# Shaping a minibinder against a fungal glyoxylase-like protein

A histidine on a proline-rich loop is the landmark of this site, lying next to a β-sheet surface rich in aromatic side chains. The target is a glyoxylase-like domain-containing protein from Didymella fabae, and its partner is a 63-residue minibinder. Every structure and binding effect described here is computed rather than measured.

Target sequence: MVLHGQISGIEIPATDVERAAKFYSDTFGWKFQAPANGTIPASKMQTFTAPGDIFPDEGVVSKVEEIPKSGAKFYINVDDLKATIEAVTKNGGKQLSDVISLGPHVPPFQFFHDTEGNTHAICTRPGK

Starting binder: MTLAEIIQEVKDNIRKNKEQIKKQGFRLYGIMRALRETLKDEGFSDEDIDKGIDEIFELLNKL

Here is the predicted structure of the unmutated complex.
Amino acid sequence: MVLHGQISGIEIPATDVERAAKFYSDTFGWKFQAPANGTIPASKMQTFTAPGDIFPDEGVVSKVEEIPKSGAKFYINVDDLKATIEAVTKNGGKQLSDVISLGPHVPPFQFFHDTEGNTHAICTRPGK
Amino acid sequence: MTLAEIIQEVKDNIRKNKEQIKKQGFRLYGIMRALRETLKDEGFSDEDIDKGIDEIFELLNKL
Repeated sequence: MVLHGQISGIEIPATDVERAAKFYSDTFGWKFQAPANGTIPASKMQTFTAPGDIFPDEGVVSKVEEIPKSGAKFYINVDDLKATIEAVTKNGGKQLSDVISLGPHVPPFQFFHDTEGNTHAICTRPGK
Repeated sequence: MTLAEIIQEVKDNIRKNKEQIKKQGFRLYGIMRALRETLKDEGFSDEDIDKGIDEIFELLNKL
């Protein structure tokens, strides 16, 4: 059941959908599949789920001609910032900042680009 | 640390990282939610936490 006002999914733009899908799968464990609509090739669109099942529908990576410079940004929870930023770099993304620590009472975080140039953050939640 | 000292430390570290925080366009709401949870667990009152968080957001709005 979808509730009024619930975010039902998100779209991530990519100039190379298959490259983006591989990056998110390899780096964050997202699961990608072809859209249920059988006329859309995987090079133009793929759907995904991420851990935690936050959306009632799936997310989407969609082909665009150029990546928008603005839009929604994510904090993606990870177990280890160092291991993850190394995986980001190894898998074709880019580290944008050193680890940012605002002090011991705040989870540290770090900015990165995916392979497409979208900007997001990784962070580690304390103790849980 | 006192609450005032914790809030000042966060603000100082935001200033230290100003260029990246501003450039990437994050307003850090999710990070401040995590700060609130930690401060509640340490026993500070909701009223005092709210005042401190408001000071941090005022700084972030001016970056």

The histidine, target H105, touches binder I6, L35 and T38 and hydrogen-bonds to binder E42. The binder's first helix follows the target loop carrying I100 and L102, while binder F26, in the loop before the second helix, reaches the sheet around target Y75 and F111. Each design is made from, and compared with, the best design so far.

## Q20→E + Q24→W + L35→F

The interaction between the target and the Q20→E + Q24→W + L35→F variant is predicted to benefit slightly. In the first helix, W24 keeps the glutamine's contacts with target F111 and T119 and adds L96, plausibly because its broad ring covers more nonpolar surface. Binder E20 loses target F111 and a hydrogen bond to the L96 backbone, while F35, like the leucine, meets target H105 and V106. All three substitutions carry forward, their separate effects unknown.

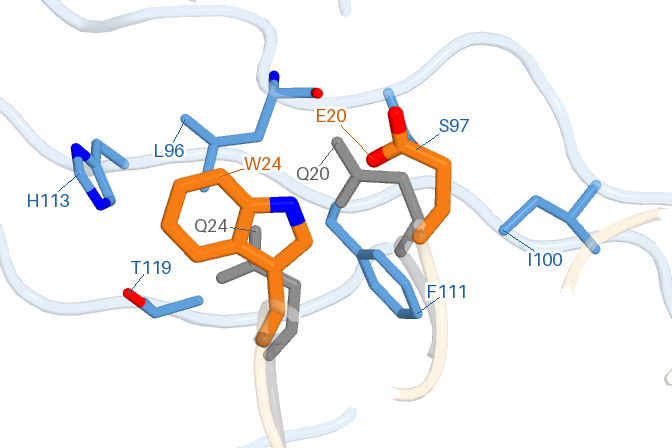
Q24→W and Q20→E near target L96, S97 and F111, with old side chains gray, new ones orange and target residues blue. Only one of the repeated predictions is pictured each time, with dashes for its possible hydrogen bonds; the discussion ignores those that don't recur across predictions.

## I14→V + R27→K + I31→P

If this binder is edited by I14→V + R27→K + I31→P, it is expected to bind about as strongly. Binder V14 still reaches target L102, and K27 grazes Y75. In the second helix, P31 keeps target Y75 and F109 but loses C123. New contacts elsewhere, including binder W24 with target H113, may compensate. The substitutions are not kept.

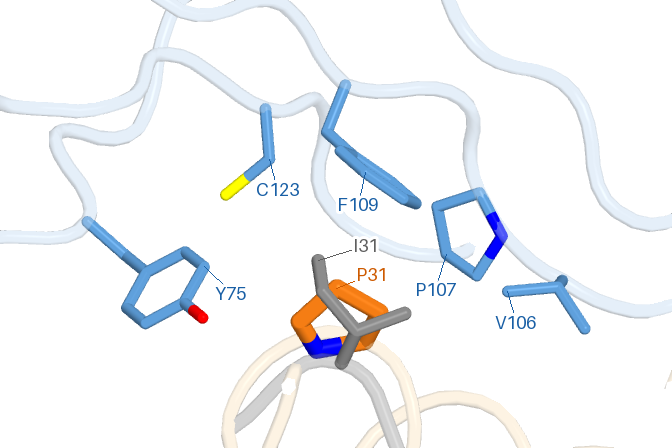
I31→P beside target Y75, F109 and C123.

## N17→Y + A34→G + S45→K

The N17→Y + A34→G + S45→K variant's engagement with the target is predicted to intensify. Binder Y17 lies against target I100 as the asparagine does, and its ring may suit that hydrophobic side chain better. Binder G34 retains only a faint contact with target P107, and position 45 stays off the interface. No substitution can be credited alone, but this becomes the best design so far.

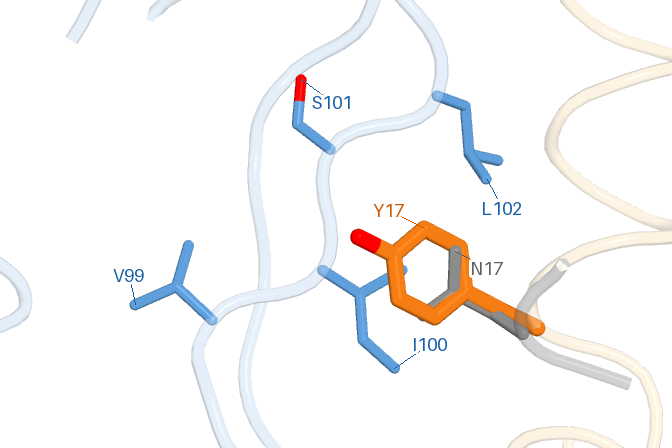
N17→Y beside target I100 and L102.

## I14→V + R27→K + E37→K

With I14→V + R27→K + E37→K, the modelled interaction is essentially unaffected. Valine preserves the hydrophobic contact with target L102, lysine at 27 skims target Y75 as arginine does, and position 37 has no lasting partner with either charge. None is carried forward.

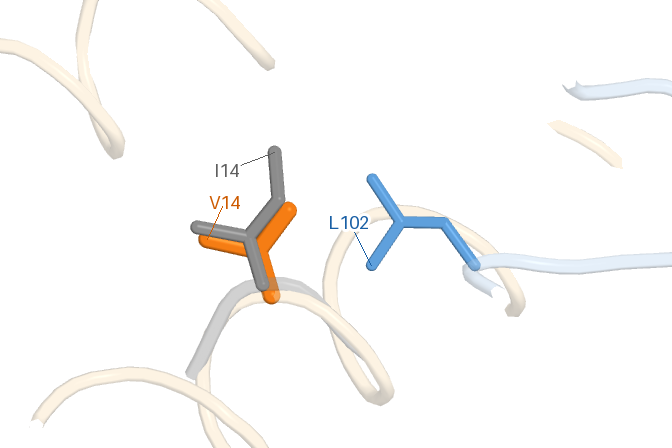
I14→V next to target L102.

## E20→F + F26→Y + E42→T

Edited by E20→F + F26→Y + E42→T, the binder is expected to bind far less strongly, and it cannot be placed reliably. Binder F26 normally nestles among target K73, Y75, F111 and T119 to A121, where an added hydroxyl may not fit. Threonine may also be too short to replace binder E42's hydrogen bond to target H105. The design is dropped.

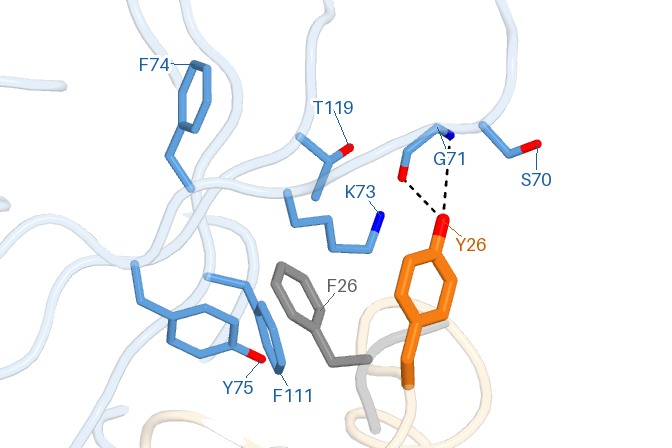
F26→Y with target K73, Y75 and F111.

## W24→M + F26→T + F35→N

The W24→M + F26→T + F35→N variant's predicted engagement fades sharply, leaving no dependable arrangement. The binder gives up the rings facing target F111 and T119, along with the one against H105 and V106. Lost nonpolar surface is a likely cause, and the best design so far stands.

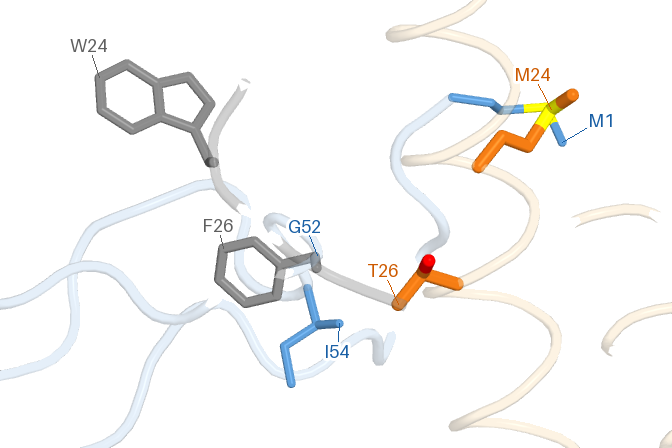
F26→T and W24→M near target M1, G52 and I54, with the old binder overlaid on the new pose.

## L28→I + G30→P + I31→V

The computed interaction is little changed by L28→I + G30→P + I31→V. Binder I28 keeps target F109 but loses a backbone hydrogen bond to Y75, while P30 settles against that tyrosine. The smaller V31 holds target Y75 and F109 and releases P107 and C123. Binder F26 also loses contacts, so the steady outcome is not readily explained. Nothing is kept.

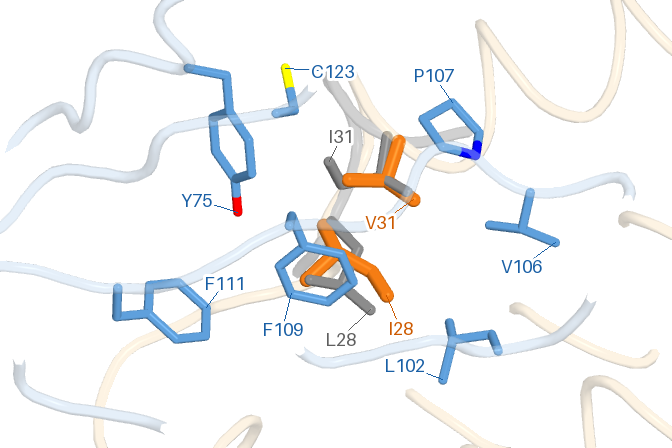
I31→V and L28→I near target Y75 and F109.

## R27→L + L28→R + G30→L

If the binder takes R27→L + L28→R + G30→L, predicted binding is far weaker, with no trustworthy placement. Arginine brings a charge to where binder L28 rests on the nonpolar ring of target F109, and leucine at 30 may crowd target Y75, which glycine only brushes. The design is set aside.

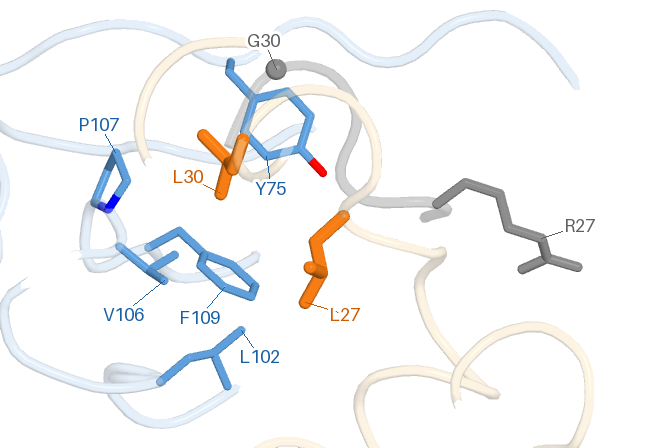
G30→L and R27→L with target Y75 and F109.

## I6→R + E9→L + F26→D

The I6→R + E9→L + F26→D variant's modelled engagement falls steeply, and its position becomes uncertain. Aspartate would be costly to bury in the largely nonpolar site of binder F26, and arginine replaces the compact hydrophobic contact of I6 with target H105. These substitutions are discarded.

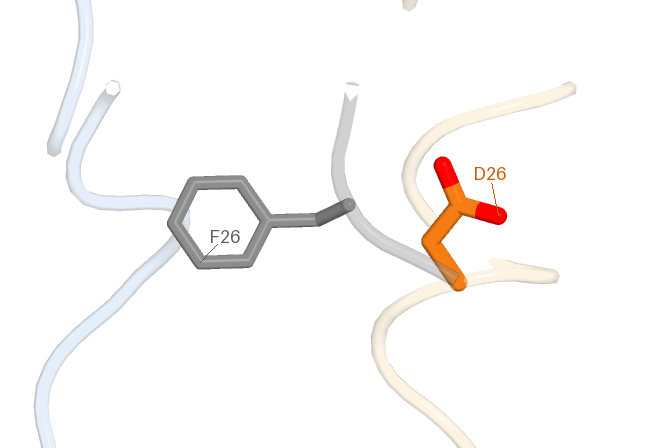
F26→D, with the old binder overlaid on the new pose and no target residue close enough to draw.

## E9→L + E20→F + I31→W

The interaction with the E9→L + E20→F + I31→W variant is predicted to suffer greatly, and no clear binding mode emerges. Binder I31 fits among target Y75, P107, F109 and C123, a space perhaps too tight for tryptophan. The other substitutions, which remove charges from the first helix, each appear in an earlier poor design and remain suspects. None is retained.

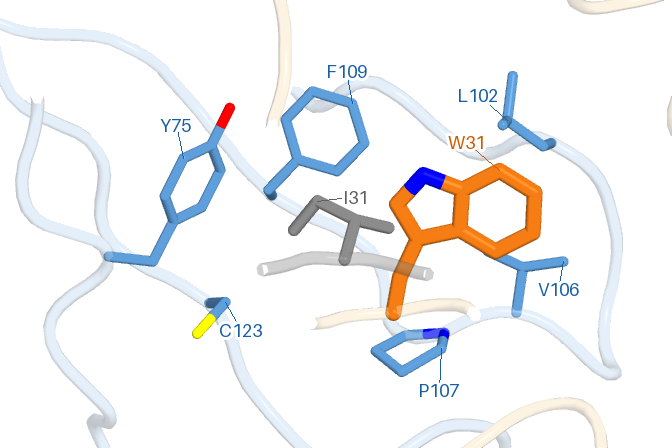
I31→W among target Y75, P107, F109 and C123.

## I14→V + R15→L + I31→P

Given I14→V + R15→L + I31→P, the binder is expected to bind less strongly. Binder V14 keeps target L102, position 15 stays out of contact, and P31 loses target P107 and C123. Since V14 and P31 are tolerated earlier, the cost may come from L15 or from the changed background, where proline and G34 together could weaken the second helix. The design is not adopted.

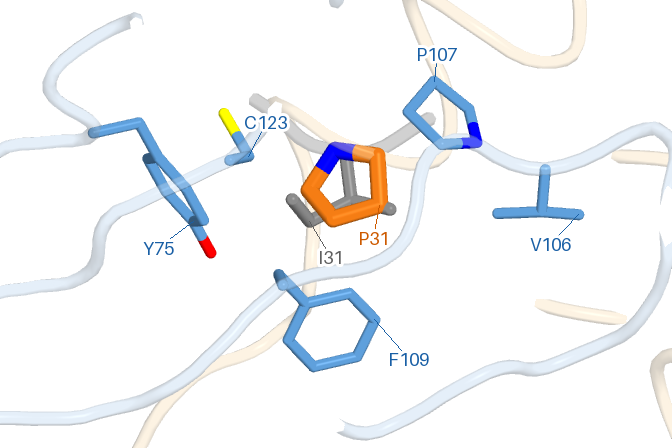
I31→P near target Y75, P107 and C123.

## V10→W + G34→M + T38→Q

The V10→W + G34→M + T38→Q variant's engagement is predicted to fade badly, without a credible docked structure. All three side chains grow, facing target L102, P107 and H105 respectively, so together they may hold the helices away from that loop. The best design so far is unchanged.

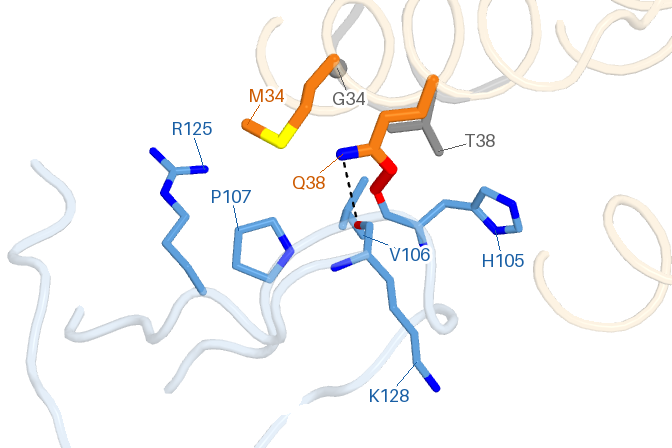
T38→Q and G34→M near target H105 and P107, with the old binder overlaid on the new pose.

## M1→Q + Y29→F + E37→K

The modelled interaction benefits from M1→Q + Y29→F + E37→K. Where binder Y29 only grazes target Y75, F29 hydrogen-bonds to it through the backbone, perhaps reflecting a small shift at the start of the second helix. Binder Q1 now brushes target H105, and K37 has no steady partner. The new bond is suggestive, though its effect is not isolated. All three carry forward.

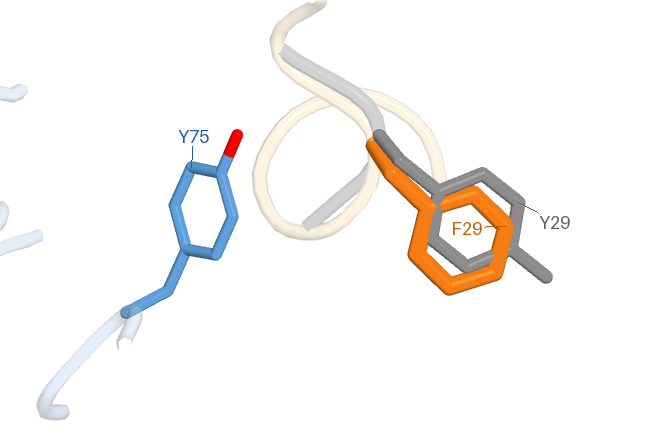
Y29→F beside target Y75.

## N13→G + W24→F + G30→L

With N13→G + W24→F + G30→L, the binder is predicted to bind far less strongly. Glycine removes binder N13's hydrogen bond to the target L102 backbone and may loosen the first helix. Binder F24 loses target H113 but gains a backbone hydrogen bond to K73. Binder L30 presses on target Y75, and F26 shifts from target K73, Y75 and F111 toward L102 and F109, suggesting a displaced loop. The design is dropped.

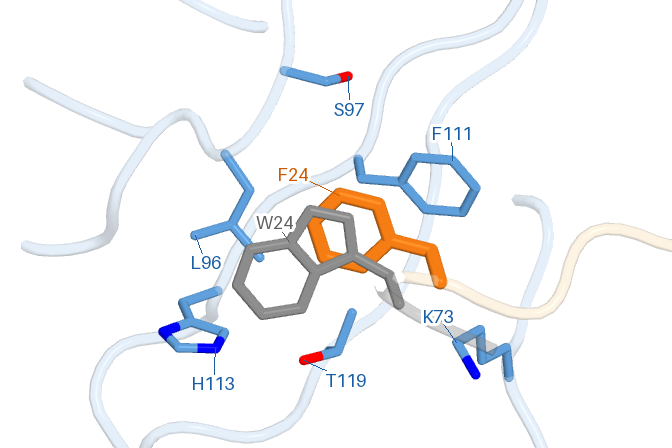
W24→F among target K73, L96, F111 and H113.

## F26→I + M32→I + F35→V

The F26→I + M32→I + F35→V variant's computed engagement weakens greatly, and its contacts cannot be trusted. Smaller β-branched side chains probably cannot reproduce the flat surfaces that binder F26 offers the target sheet and F35 offers target H105. Nothing carries forward.

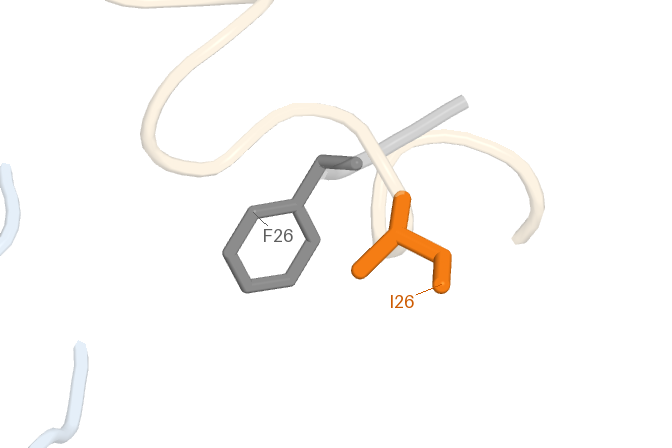
F26→I, with the old binder superimposed on the new pose and no target residue within drawing range.

## E9→Y + W24→V + F35→W

The predicted interaction suffers severely under E9→Y + W24→V + F35→W, with no reliable fit. Valine is probably too small to span target L96, F111, H113 and T119 as binder W24 does, while W35 may crowd target H105 and V106. The substitutions are discarded.

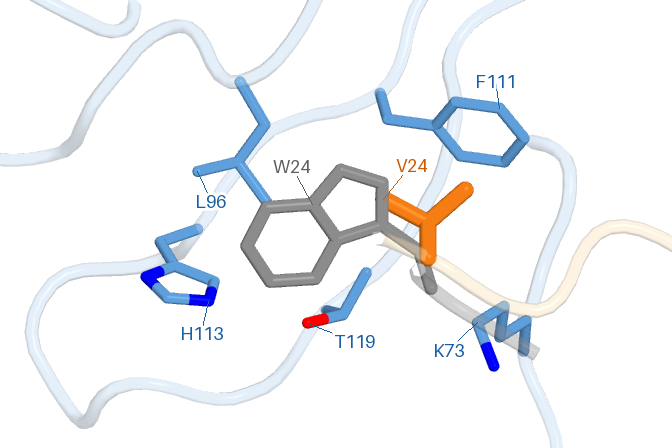
W24→V with target L96, F111, H113 and T119.

## Y17→N + W24→I + L28→Y

If edited by Y17→N + W24→I + L28→Y, the binder is expected to bind much more weakly, and its placement is unresolved. It loses the rings over target I100 and L96, both introduced in improved designs, and tyrosine may be too bulky for binder L28's place beside target F109 and F111. The design is set aside.

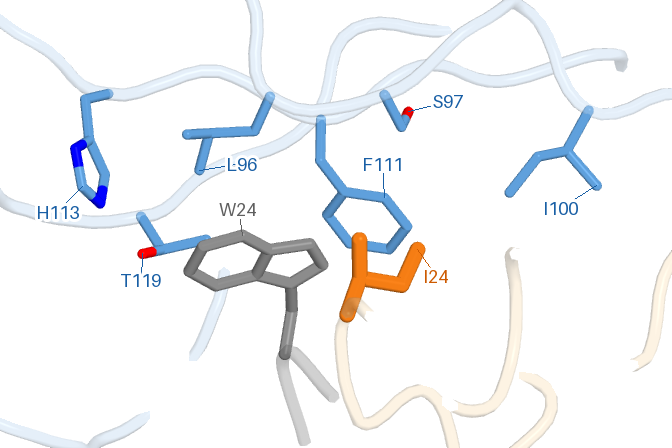
W24→I near target L96, I100 and F111.

## E20→H + F26→Y + L28→M

The E20→H + F26→Y + L28→M variant's predicted engagement drops sharply, with no convincing complex. Tyrosine at 26 again accompanies a large loss, consistent with an unwelcome hydroxyl. However, binder E20 beside target S97 and I100, and L28 beside target F109 and F111, change too. None is kept.

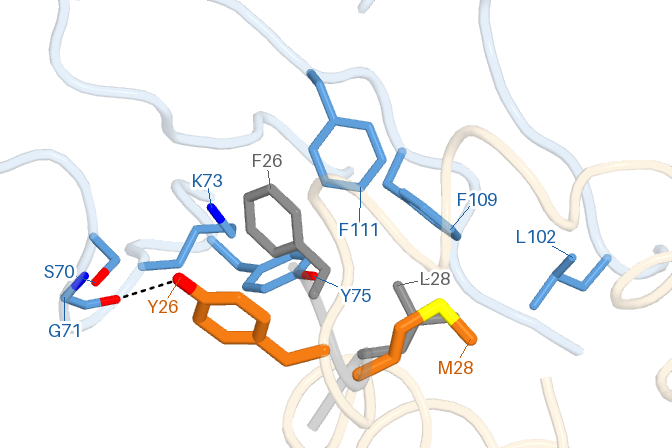
F26→Y and L28→M with target Y75, F109 and F111.

## The resulting binder

The best design overall carries M1→Q + N17→Y + Q20→E + Q24→W + Y29→F + A34→G + L35→F + E37→K + S45→K. It is predicted to bind far better than the starting binder, with moderate confidence in the modelled interface.

Final binder: QTLAEIIQEVKDNIRKYKEEIKKWGFRLFGIMRGFRKTLKDEGFKDEDIDKGIDEIFELLNKL

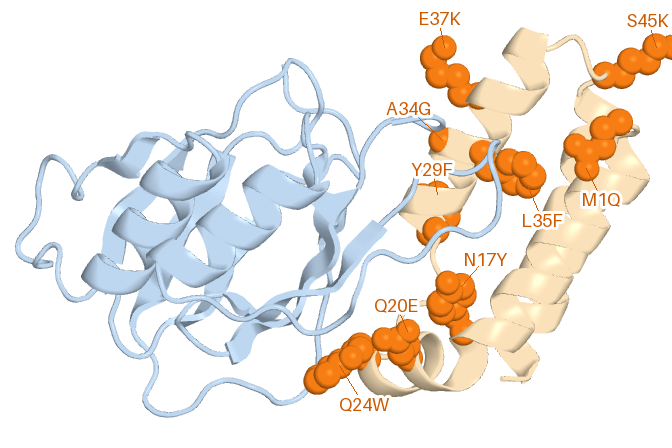
The final complex, with the target pale blue, the binder pale orange and side chains that differ from the start as orange spheres.

## What this target wants

The predictions favor hydrophobic cover for the target's sheet: tryptophan at binder position 24 over L96 and F111, phenylalanine at 26 against Y75 and F111, and medium aliphatic side chains at 28 and 31 against F109. The binder backbone at 28 and 29 hydrogen-bonds to target Y75.

Along the target's loop, the favored binder places Y17 on I100, compact hydrophobic residues at 10 and 14 on L102, and I6, F35 and T38 around H105. Binder N13 and E42 supply hydrogen bonds.

The predictions disfavor replacing F26, shrinking W24, putting charge at 26 or 28, and adding much bulk at 30 or 31, whereas conservative changes at 14 and 27 appear tolerated. Because the substitutions always come in groups, each of these preferences remains an inference.